Mutations of a nanobody against ADP-ribose pyrophosphatase YjhB

The target is ADP-ribose pyrophosphatase YjhB, a NUDIX-family protein from Oscillospiraceae, and the binder is a nanobody.

Target sequence: MAQEKRILGAAVSIICGDDGRILLVKRCDCGKWGIPGGLMEYGETLEQTAVREAKEETGLDIAVDALCGVYSGFISRSTGNQPITASFIAHITGGELFCDHIETDELAWFGRDELPEIYSEQHKAMLHDFFDGARGVWR
Starting nanobody sequence: QVQLQESGGGLVQAGGSLRLSCKASGIIFSRNDFTWYRQAPGKERELVALISGDGETGTVDSVKGRFTISRDNVQNTVYLEMNNLKPEDTAVYYCNAESERWDTAYWGQGTQVTVSS

This is the structural model for those sequences.
Amino acid sequence: MAQEKRILGAAVSIICGDDGRILLVKRCDCGKWGIPGGLMEYGETLEQTAVREAKEETGLDIAVDALCGVYSGFISRSTGNQPITASFIAHITGGELFCDHIETDELAWFGRDELPEIYSEQHKAMLHDFFDGARGVWR
Amino acid sequence: QVQLQESGGGLVQAGGSLRLSCKASGIIFSRNDFTWYRQAPGKERELVALISGDGETGTVDSVKGRFTISRDNVQNTVYLEMNNLKPEDTAVYYCNAESERWDTAYWGQGTQVTVSS
């Protein structure tokens, strides 16, 4: 029995700092960066997913300010999964930065012209749309 | 670097037992689901058993009652206990994890199980 390809819910949060920079997380396994987030758990809303994943991956408490967009056209080459991902724009409400150094190697703030190598085409599109000022896009 | 290292395979007579191990590093073990797959020569890789981060398990019908998957979150190890082995269980057995954080699949190198009649 082959594992079935899946369509999954997911959410990420573009966490904005005071100076317009955003928080990204560096993968231990490849050294590339991404937007904090992950897959929905059963029973969550997309907003709840974004908040939970931000806490788990960065240590920060966040509040969602806006929907940047919904992205459904990307299929992972590694898993074959096709997520429907909401990209939220958020600000910090509490918590302290925490890096696990097991899956995430580094947390850092970046502006538009400073973006590091991003591991995901989906995340590249989200960041492009965010820095262009997008709100409520779909891709 | 994520590593999944299988061990415990070998040659066994029909009706015998083996326990496979998959030691994981480079992931937060307790938060990840693990799956055992197998692939016989000339066949597609097939799911055998899975275990969730919270310990929920599942097995395919063809091994139900004979195979048991378990995990040890202290040793970061997933096990597949295989009992009453049959020649049709002969395959390379692979450990798999999928990172929900990175949407990335990780595979071990495989361990050979051969069941003689």

Every structure and every outcome below is computed by a model; none is measured in an experiment. Residues are numbered sequentially along each chain.

What happens when the first design carries Arg31Lys in the binder's CDR1 and Arg101Ile in its CDR3?

Result: The modelled interface deteriorates, so the starting design stays the baseline. In the baseline, Arg101 forms salt bridges with target Glu57, Asp100 and Glu103 and a hydrogen bond to Thr104. Ile101 keeps only packing against Glu57 and Glu103. Lys31 still pairs with Glu56 and adds Glu53, but sits near the target's like-charged Arg52. The likely cost is the loss of a positive charge beside three acidic residues.

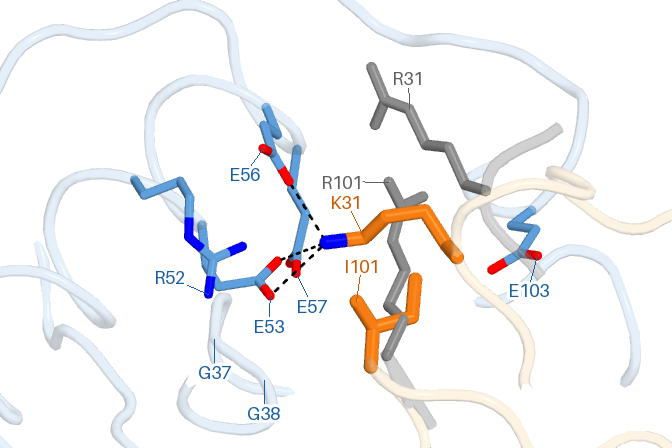
Arg31Lys and Arg101Ile near target Glu56, Glu57 and Glu103, with old side chains gray, new ones orange and target residues blue. Throughout, dashed lines are the polar contacts of just the one model drawn; some don't hold up in repeat predictions, and the text doesn't count them.

Can the baseline take Gly53Phe in CDR2 together with Glu100Thr in CDR3?

Result: Yes, this pair is predicted to boost binding, and it becomes the new baseline. Gly53 has no steady contact with the target, whereas Phe53 packs against Glu41. Thr100 keeps the packing on Leu39 that Glu100 had and adds a backbone-to-backbone hydrogen bond there. Binder Tyr37 loses its packing on Gln3. The larger side chain at 53 probably adds useful contact, though the two mutations are not separated.

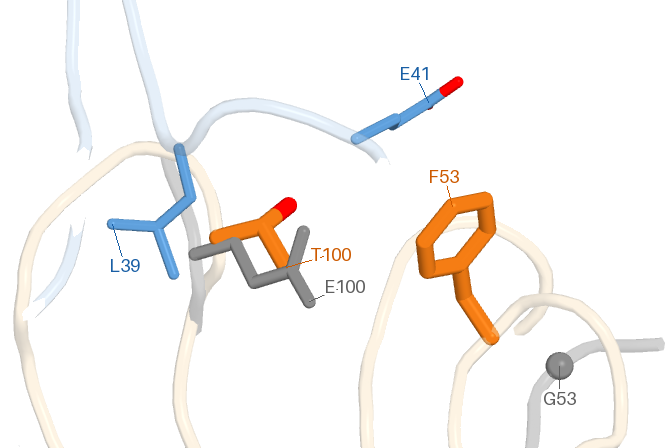
Gly53Phe and Glu100Thr, shown with target Leu39 and Glu41.

How does the design change with two neighbouring CDR3 mutations, Arg101Phe and Trp102Arg?

Result: The modelled interface improves, and both mutations are carried forward. The nanobody's pose shifts. Phe101 gives up Arg101's salt bridges and packs on Val12, Gly37, Gly38 and Leu39. Arg102 replaces Trp102's packing on Val25 and Tyr119 with salt bridges to Asp29 and Glu103, despite lying close to the like-charged Arg27. Elsewhere, Arg31 gains a salt bridge with Glu103 and Phe53 now packs on Leu8. A plausible reading is that the aromatic ring suits the nonpolar patch while the positive charge suits the acidic residues.

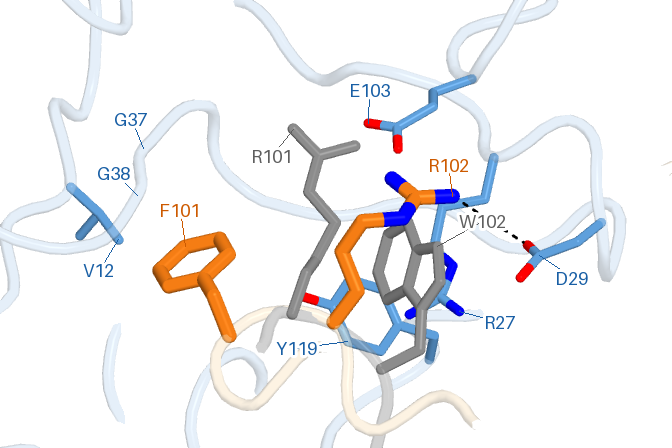
Arg101Phe and Trp102Arg beside target Val12, Asp29 and Glu103, with the old binder laid onto the new pose.

What if Arg102Trp puts tryptophan back in CDR3 while Ile27Thr changes CDR1?

Result: This design is predicted to diminish binding, and the baseline is kept. Thr27 gains a hydrogen bond to Glu103, where Ile27 makes only slight contact. Trp102 packs on Val25, Arg27, Gly34 and Tyr119 and keeps its backbone hydrogen bond to Arg27, but the salt bridges of Arg102 with Asp29 and Glu103 disappear. Losing those charge pairs probably matters more than the added packing.

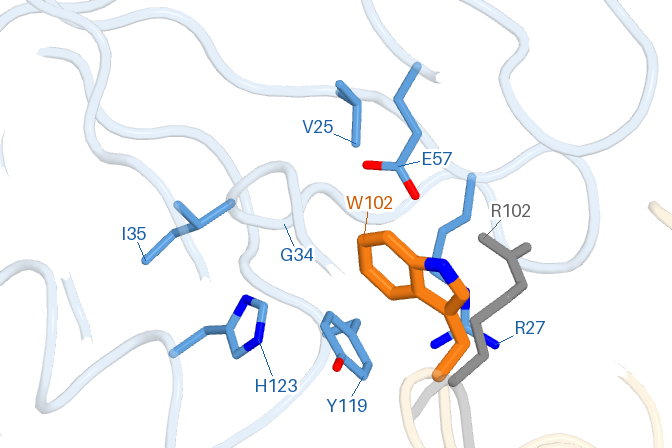
Arg102Trp with target Val25, Arg27 and Tyr119.

Would CDR3 work with a small polar residue, Phe101Ser, alongside the longer acid of Asp103Glu?

Result: The modelled interface deteriorates sharply, leaving the baseline in place. The pose shifts again. Ser101 keeps none of Phe101's packing and makes only a backbone-to-backbone hydrogen bond with Leu39. Glu103 loses the salt bridge that Asp103 forms with Arg77, though it hydrogen-bonds to Thr79. Arg31 also loses its salt bridges with Glu53, Glu57 and Glu103. Serine is probably too small and polar to fill phenylalanine's place, but the pair cannot be untangled.

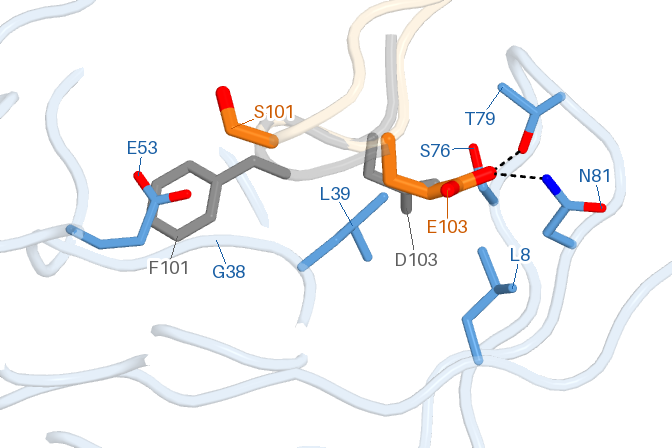
Phe101Ser and Asp103Glu near target Leu39, Ser76 and Thr79, with the old binder laid onto the new pose.

What do Thr100Asn and Arg102Gly do, both in CDR3?

Result: Predicted binding falls steeply, and the model finds no reliable placement, so the new contacts cannot be read. The baseline stands. There, Thr100 packs on Leu8, Ser76, Asn81 and Pro83 and hydrogen-bonds to Thr79 and Asn81, while Arg102 pairs with Asp29 and Glu103. Glycine has no side chain to replace those salt bridges, which may be part of the loss.

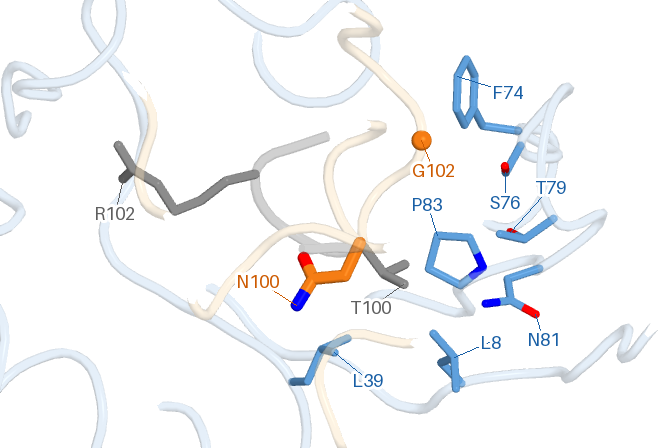
Thr100Asn and Arg102Gly shown with target Leu8, Ser76, Thr79 and Asn81.

Does the design gain or lose from Gly58Asp in CDR2 and Glu98Ala at the start of CDR3?

Result: It gains: the pair is predicted to boost binding and sets a new baseline. Asp58 makes only slight contact with target residues Met1 to Glu4. Ala98 keeps packing on Ser78 but drops Thr79. Nearby, Asp103 gains two hydrogen bonds to Ser78, one through its backbone, while Ser99 loses one. The extra bonds of Asp103 may help, but the contacts do not settle which mutation is responsible.

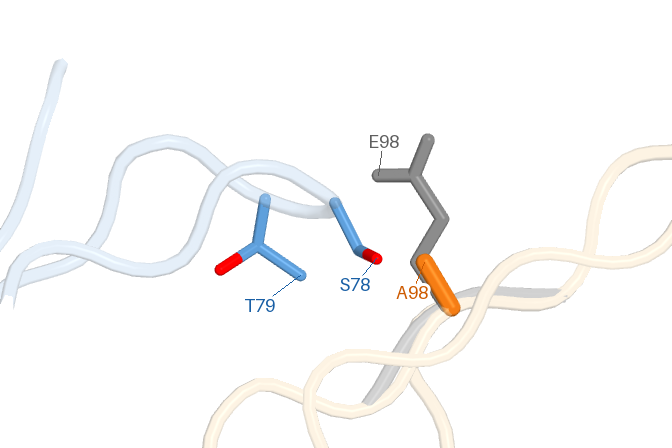
Glu98Ala beside target Ser78 and Thr79.

Can tyrosines serve in two loops at once, with Ile28Tyr in CDR1 and Ser52Tyr in CDR2?

Result: The modelled interface deteriorates, and neither mutation is kept. Tyr28 actually gains contact: it keeps the backbone hydrogen bond to Glu103, adds one to Asp100, and packs on Asp100, Ile102 and Glu103. Tyr52, however, packs on Arg6 instead of hydrogen-bonding to it as Ser52 does. The salt bridges from Arg31 to Glu103 and from Asp103 to Arg77 also vanish. Those lost charge pairs probably outweigh the new packing.

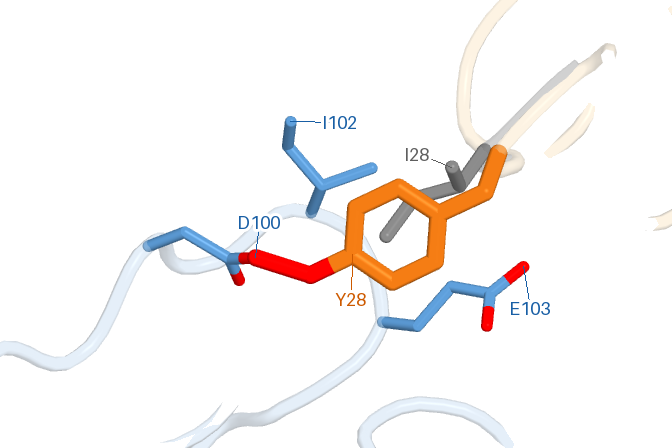
Ile28Tyr with target Asp100, Ile102 and Glu103.

How does the baseline respond to Asp33Gln in CDR1 with Thr100Lys in CDR3?

Result: Badly; predicted binding drops by a large margin, with no dependable pose, and the baseline remains. Asp33 makes only slight contact with Thr79 and Asn81, so the more exposed change is at Thr100, with its packing and two hydrogen bonds. A longer, charged lysine may fit poorly where threonine meets Leu8 and Pro83, although the two mutations are tested only together.

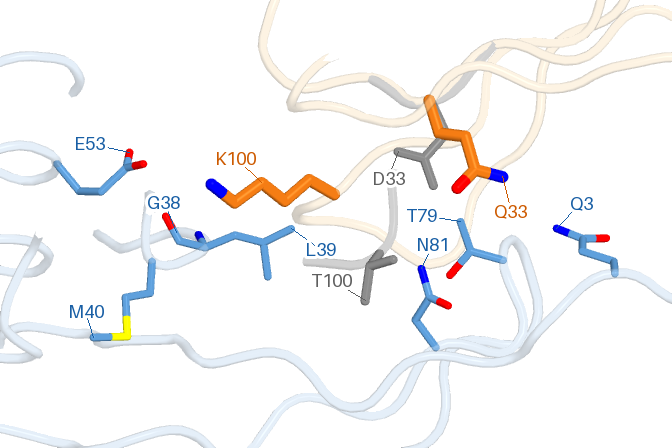
Asp33Gln and Thr100Lys near target Leu39, Thr79 and Asn81, with the variant laid onto the earlier design's pose.

Do close relatives suffice in CDR3, with Phe101Tyr keeping an aromatic ring and Arg102Lys keeping a positive charge?

Result: Not in this model: the interface deteriorates greatly, and its placement is unreliable. The baseline holds. Phe101 there packs on Val12, Gly37, Gly38, Leu39 and His123, and Arg102 pairs with Asp29 and Glu103 while also bonding to the backbone of Glu103. Tyrosine's added hydroxyl may be unwelcome against the largely nonpolar patch, but lysine could equally be at fault.

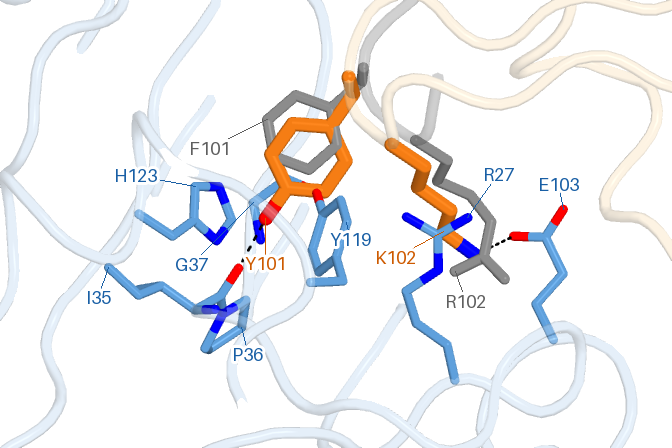
Phe101Tyr and Arg102Lys with target Arg27, Gly37, Glu103 and His123.

What follows from Leu50Phe in CDR2 combined with Thr100Asn in CDR3?

Result: A large predicted loss of binding follows, and the baseline is unchanged. Phe50 packs on Gln3, which Leu50 only grazes. Asn100 retains hydrogen bonds to Thr79 and Asn81 but no longer packs on Ser76, Asn81 or Pro83. Ser52 loses its hydrogen bond to Arg6, and Arg102 its salt bridge with Asp29. These losses point the same way as the outcome, yet do not fully explain its size.

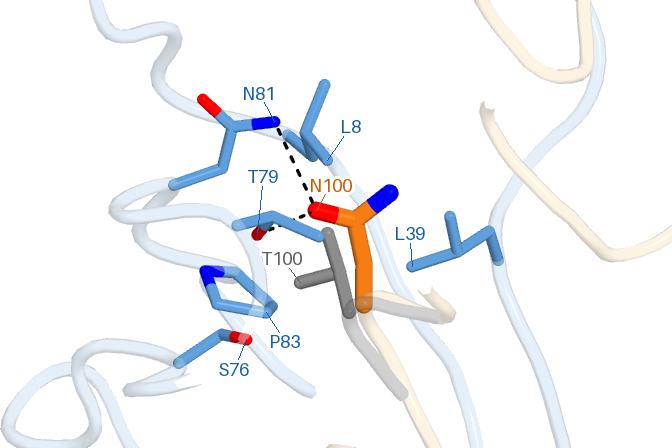
Thr100Asn beside target Ser76, Thr79, Asn81 and Pro83.

Could Ser52Thr in CDR2 and Phe101Met in CDR3 preserve the baseline's contacts?

Result: The model suggests not: binding is predicted to diminish strongly, no trustworthy pose emerges, and the baseline stays. Ser52 hydrogen-bonds to Arg6, and Phe101 covers the patch around Val12 and Leu39. Methionine is nonpolar but not aromatic, so the flat ring itself may matter at 101. Ser52Thr could also contribute.

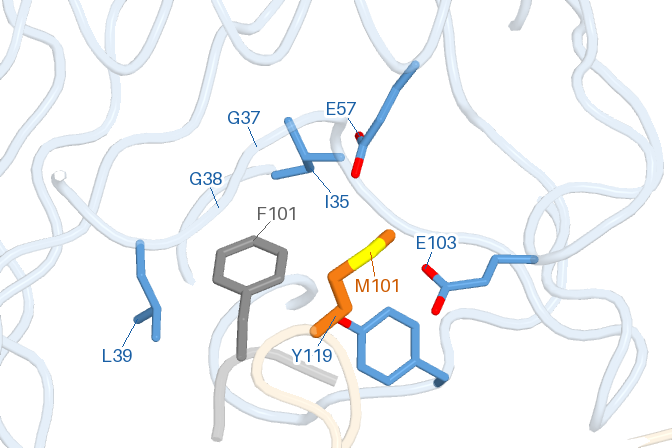
Phe101Met near target Gly37, Gly38 and Leu39, with the variant laid onto the earlier design's pose.

What is the effect of Thr100Tyr and Tyr106Arg, at two points in CDR3?

Result: The modelled interface deteriorates heavily and loses any settled pose, so the mutations are dropped. Thr100 has its packing and paired hydrogen bonds to lose, and Tyr106 its hydrogen bond to Asp29. Tyrosine is far bulkier than threonine and may not fit the same space; the part played by Arg106 is unknown.

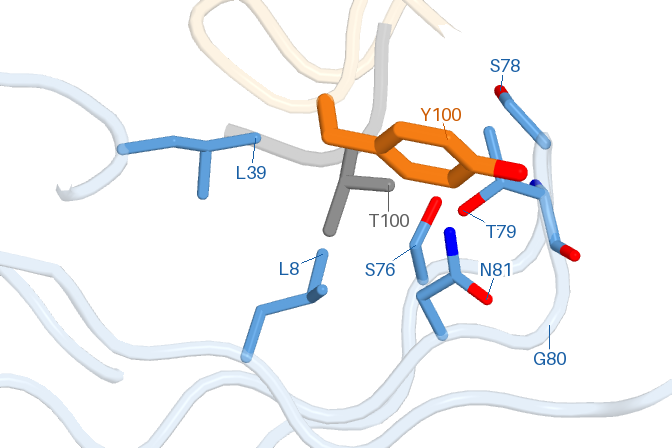
Thr100Tyr with target Leu8, Ser76, Thr79 and Asn81, with the variant laid onto the earlier design's pose.

How does the design fare with Thr100Asn next to Phe101Tyr in CDR3?

Result: It fares far worse than the baseline in predicted binding, again without a reliable placement. Both residues hold central contacts: Thr100 with Leu8, Thr79 and Asn81, Phe101 with the Val12 to Leu39 patch. Both replacements are more polar, which may weaken the nonpolar part of this surface, but their effects remain joined.

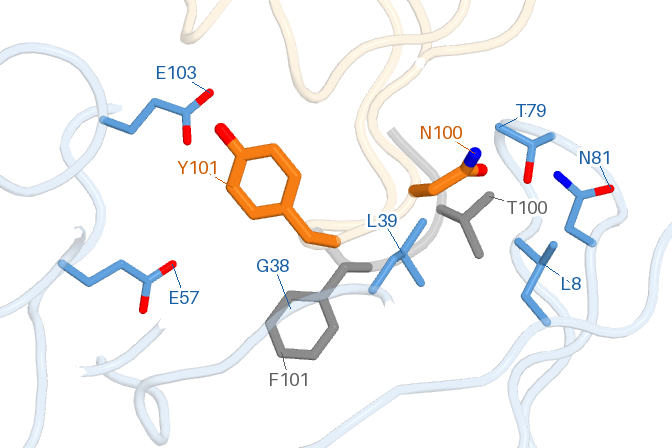
Thr100Asn and Phe101Tyr shown with target Leu8, Leu39, Thr79 and Asn81, with the variant laid onto the earlier design's pose.

Can CDR3 do without an acid at 103, using Asp103Gln with Tyr106Asn?

Result: The prediction is a large loss of binding with no dependable pose, and the baseline is retained. Asp103 forms a salt bridge with Arg77, hydrogen bonds to Ser76 and Ser78, and packing on Phe74. Glutamine is neutral, so it cannot keep the salt bridge, a probable contributor. Tyr106's hydrogen bond to Asp29 is also at stake.

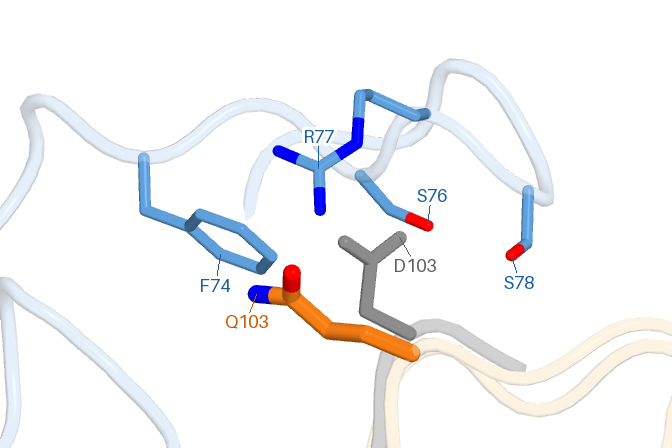
Asp103Gln near target Phe74, Ser76, Arg77 and Ser78, with the variant laid onto the earlier design's pose.

And if the charge at that position is reversed, with Asp103Lys and the same Tyr106Asn?

Result: Predicted binding again diminishes greatly, the pose is unreliable, and the baseline survives. Lysine would bring a positive charge to a site where Asp103 pairs with the target's positive Arg77, so repulsion is a likely factor. Tyr106Asn accompanies both changes at 103, so its share cannot be judged.

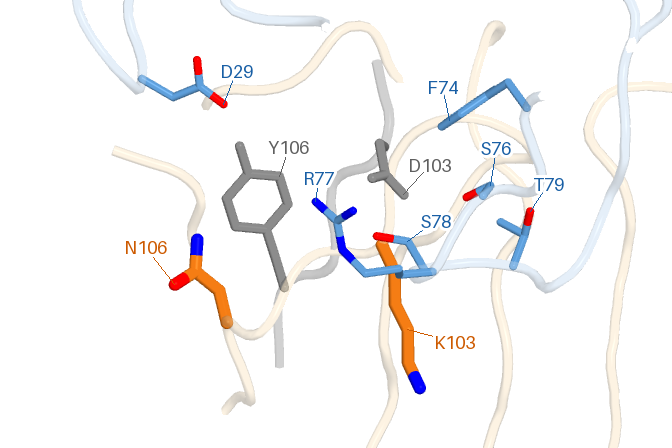
Asp103Lys and Tyr106Asn with target Asp29, Ser76, Arg77 and Ser78, with the variant laid onto the earlier design's pose.

What becomes of the design with Thr100Gln and Arg102Tyr in CDR3?

Result: The modelled interface deteriorates severely, without a convincing placement, and the baseline is not replaced. Glutamine is longer than threonine, and tyrosine lacks the positive charge that lets Arg102 pair with Asp29 and Glu103. Losing that charge probably hurts, though either mutation might account for the drop.

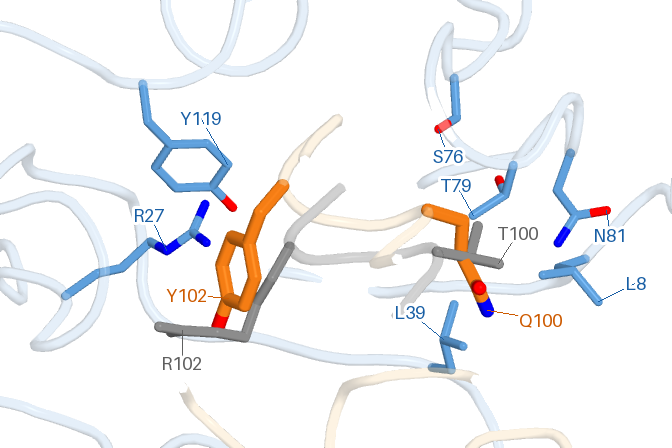
Thr100Gln and Arg102Tyr beside target Arg27, Thr79, Asn81 and Tyr119.

Which design is best overall? It is the one that carries Gly53Phe, Gly58Asp, Glu98Ala, Glu100Thr, Arg101Phe and Trp102Arg, and it is predicted to be far better than the start.

Final nanobody sequence: QVQLQESGGGLVQAGGSLRLSCKASGIIFSRNDFTWYRQAPGKERELVALISFDGETDTVDSVKGRFTISRDNVQNTVYLEMNNLKPEDTAVYYCNAASTFRDTAYWGQGTQVTVSS

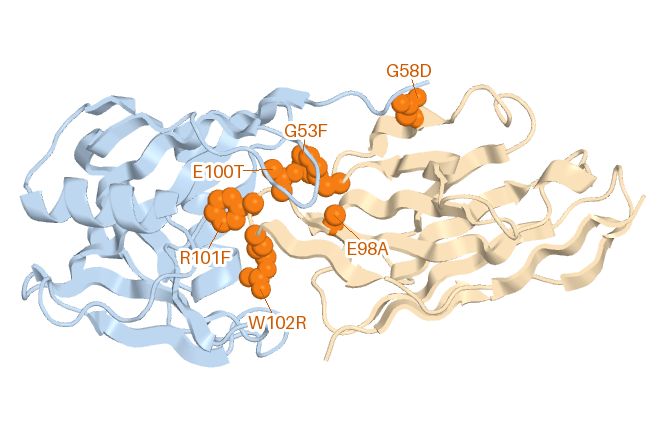
The whole final complex, with the target pale blue, the binder pale orange and the side chains that differ from the start as orange spheres.

What does this target want from a binder? The predictions favor a CDR3 that carries most of the interface. At 101 they favor phenylalanine, a nonpolar aromatic, over the patch of Val12, Gly37, Gly38 and Leu39; serine, tyrosine and methionine all appear in much weaker designs. At 102 they favor arginine, between Asp29 and Glu103; tryptophan, glycine, lysine and tyrosine all accompany losses. At 100, compact threonine is preferred, while asparagine, glutamine, lysine and tyrosine appear only in failing pairs. At 103, aspartate suits Arg77 and the serines beside it, and glutamate, glutamine and lysine do not hold up.

Around this core, Arg31 in CDR1 faces an acidic cluster of Glu53, Glu56, Glu57 and Glu103, so a positive charge fits there. Ser52 bonds to Arg6, Phe53 packs on Leu8 and Leu39, and Tyr106 bonds to Asp29. The predictions advise against removing charges that pair with the target, and against swapping the central CDR3 residues even for close relatives. Because every design changes two residues at once, these are preferences for combinations, and the share of each single mutation remains uncertain.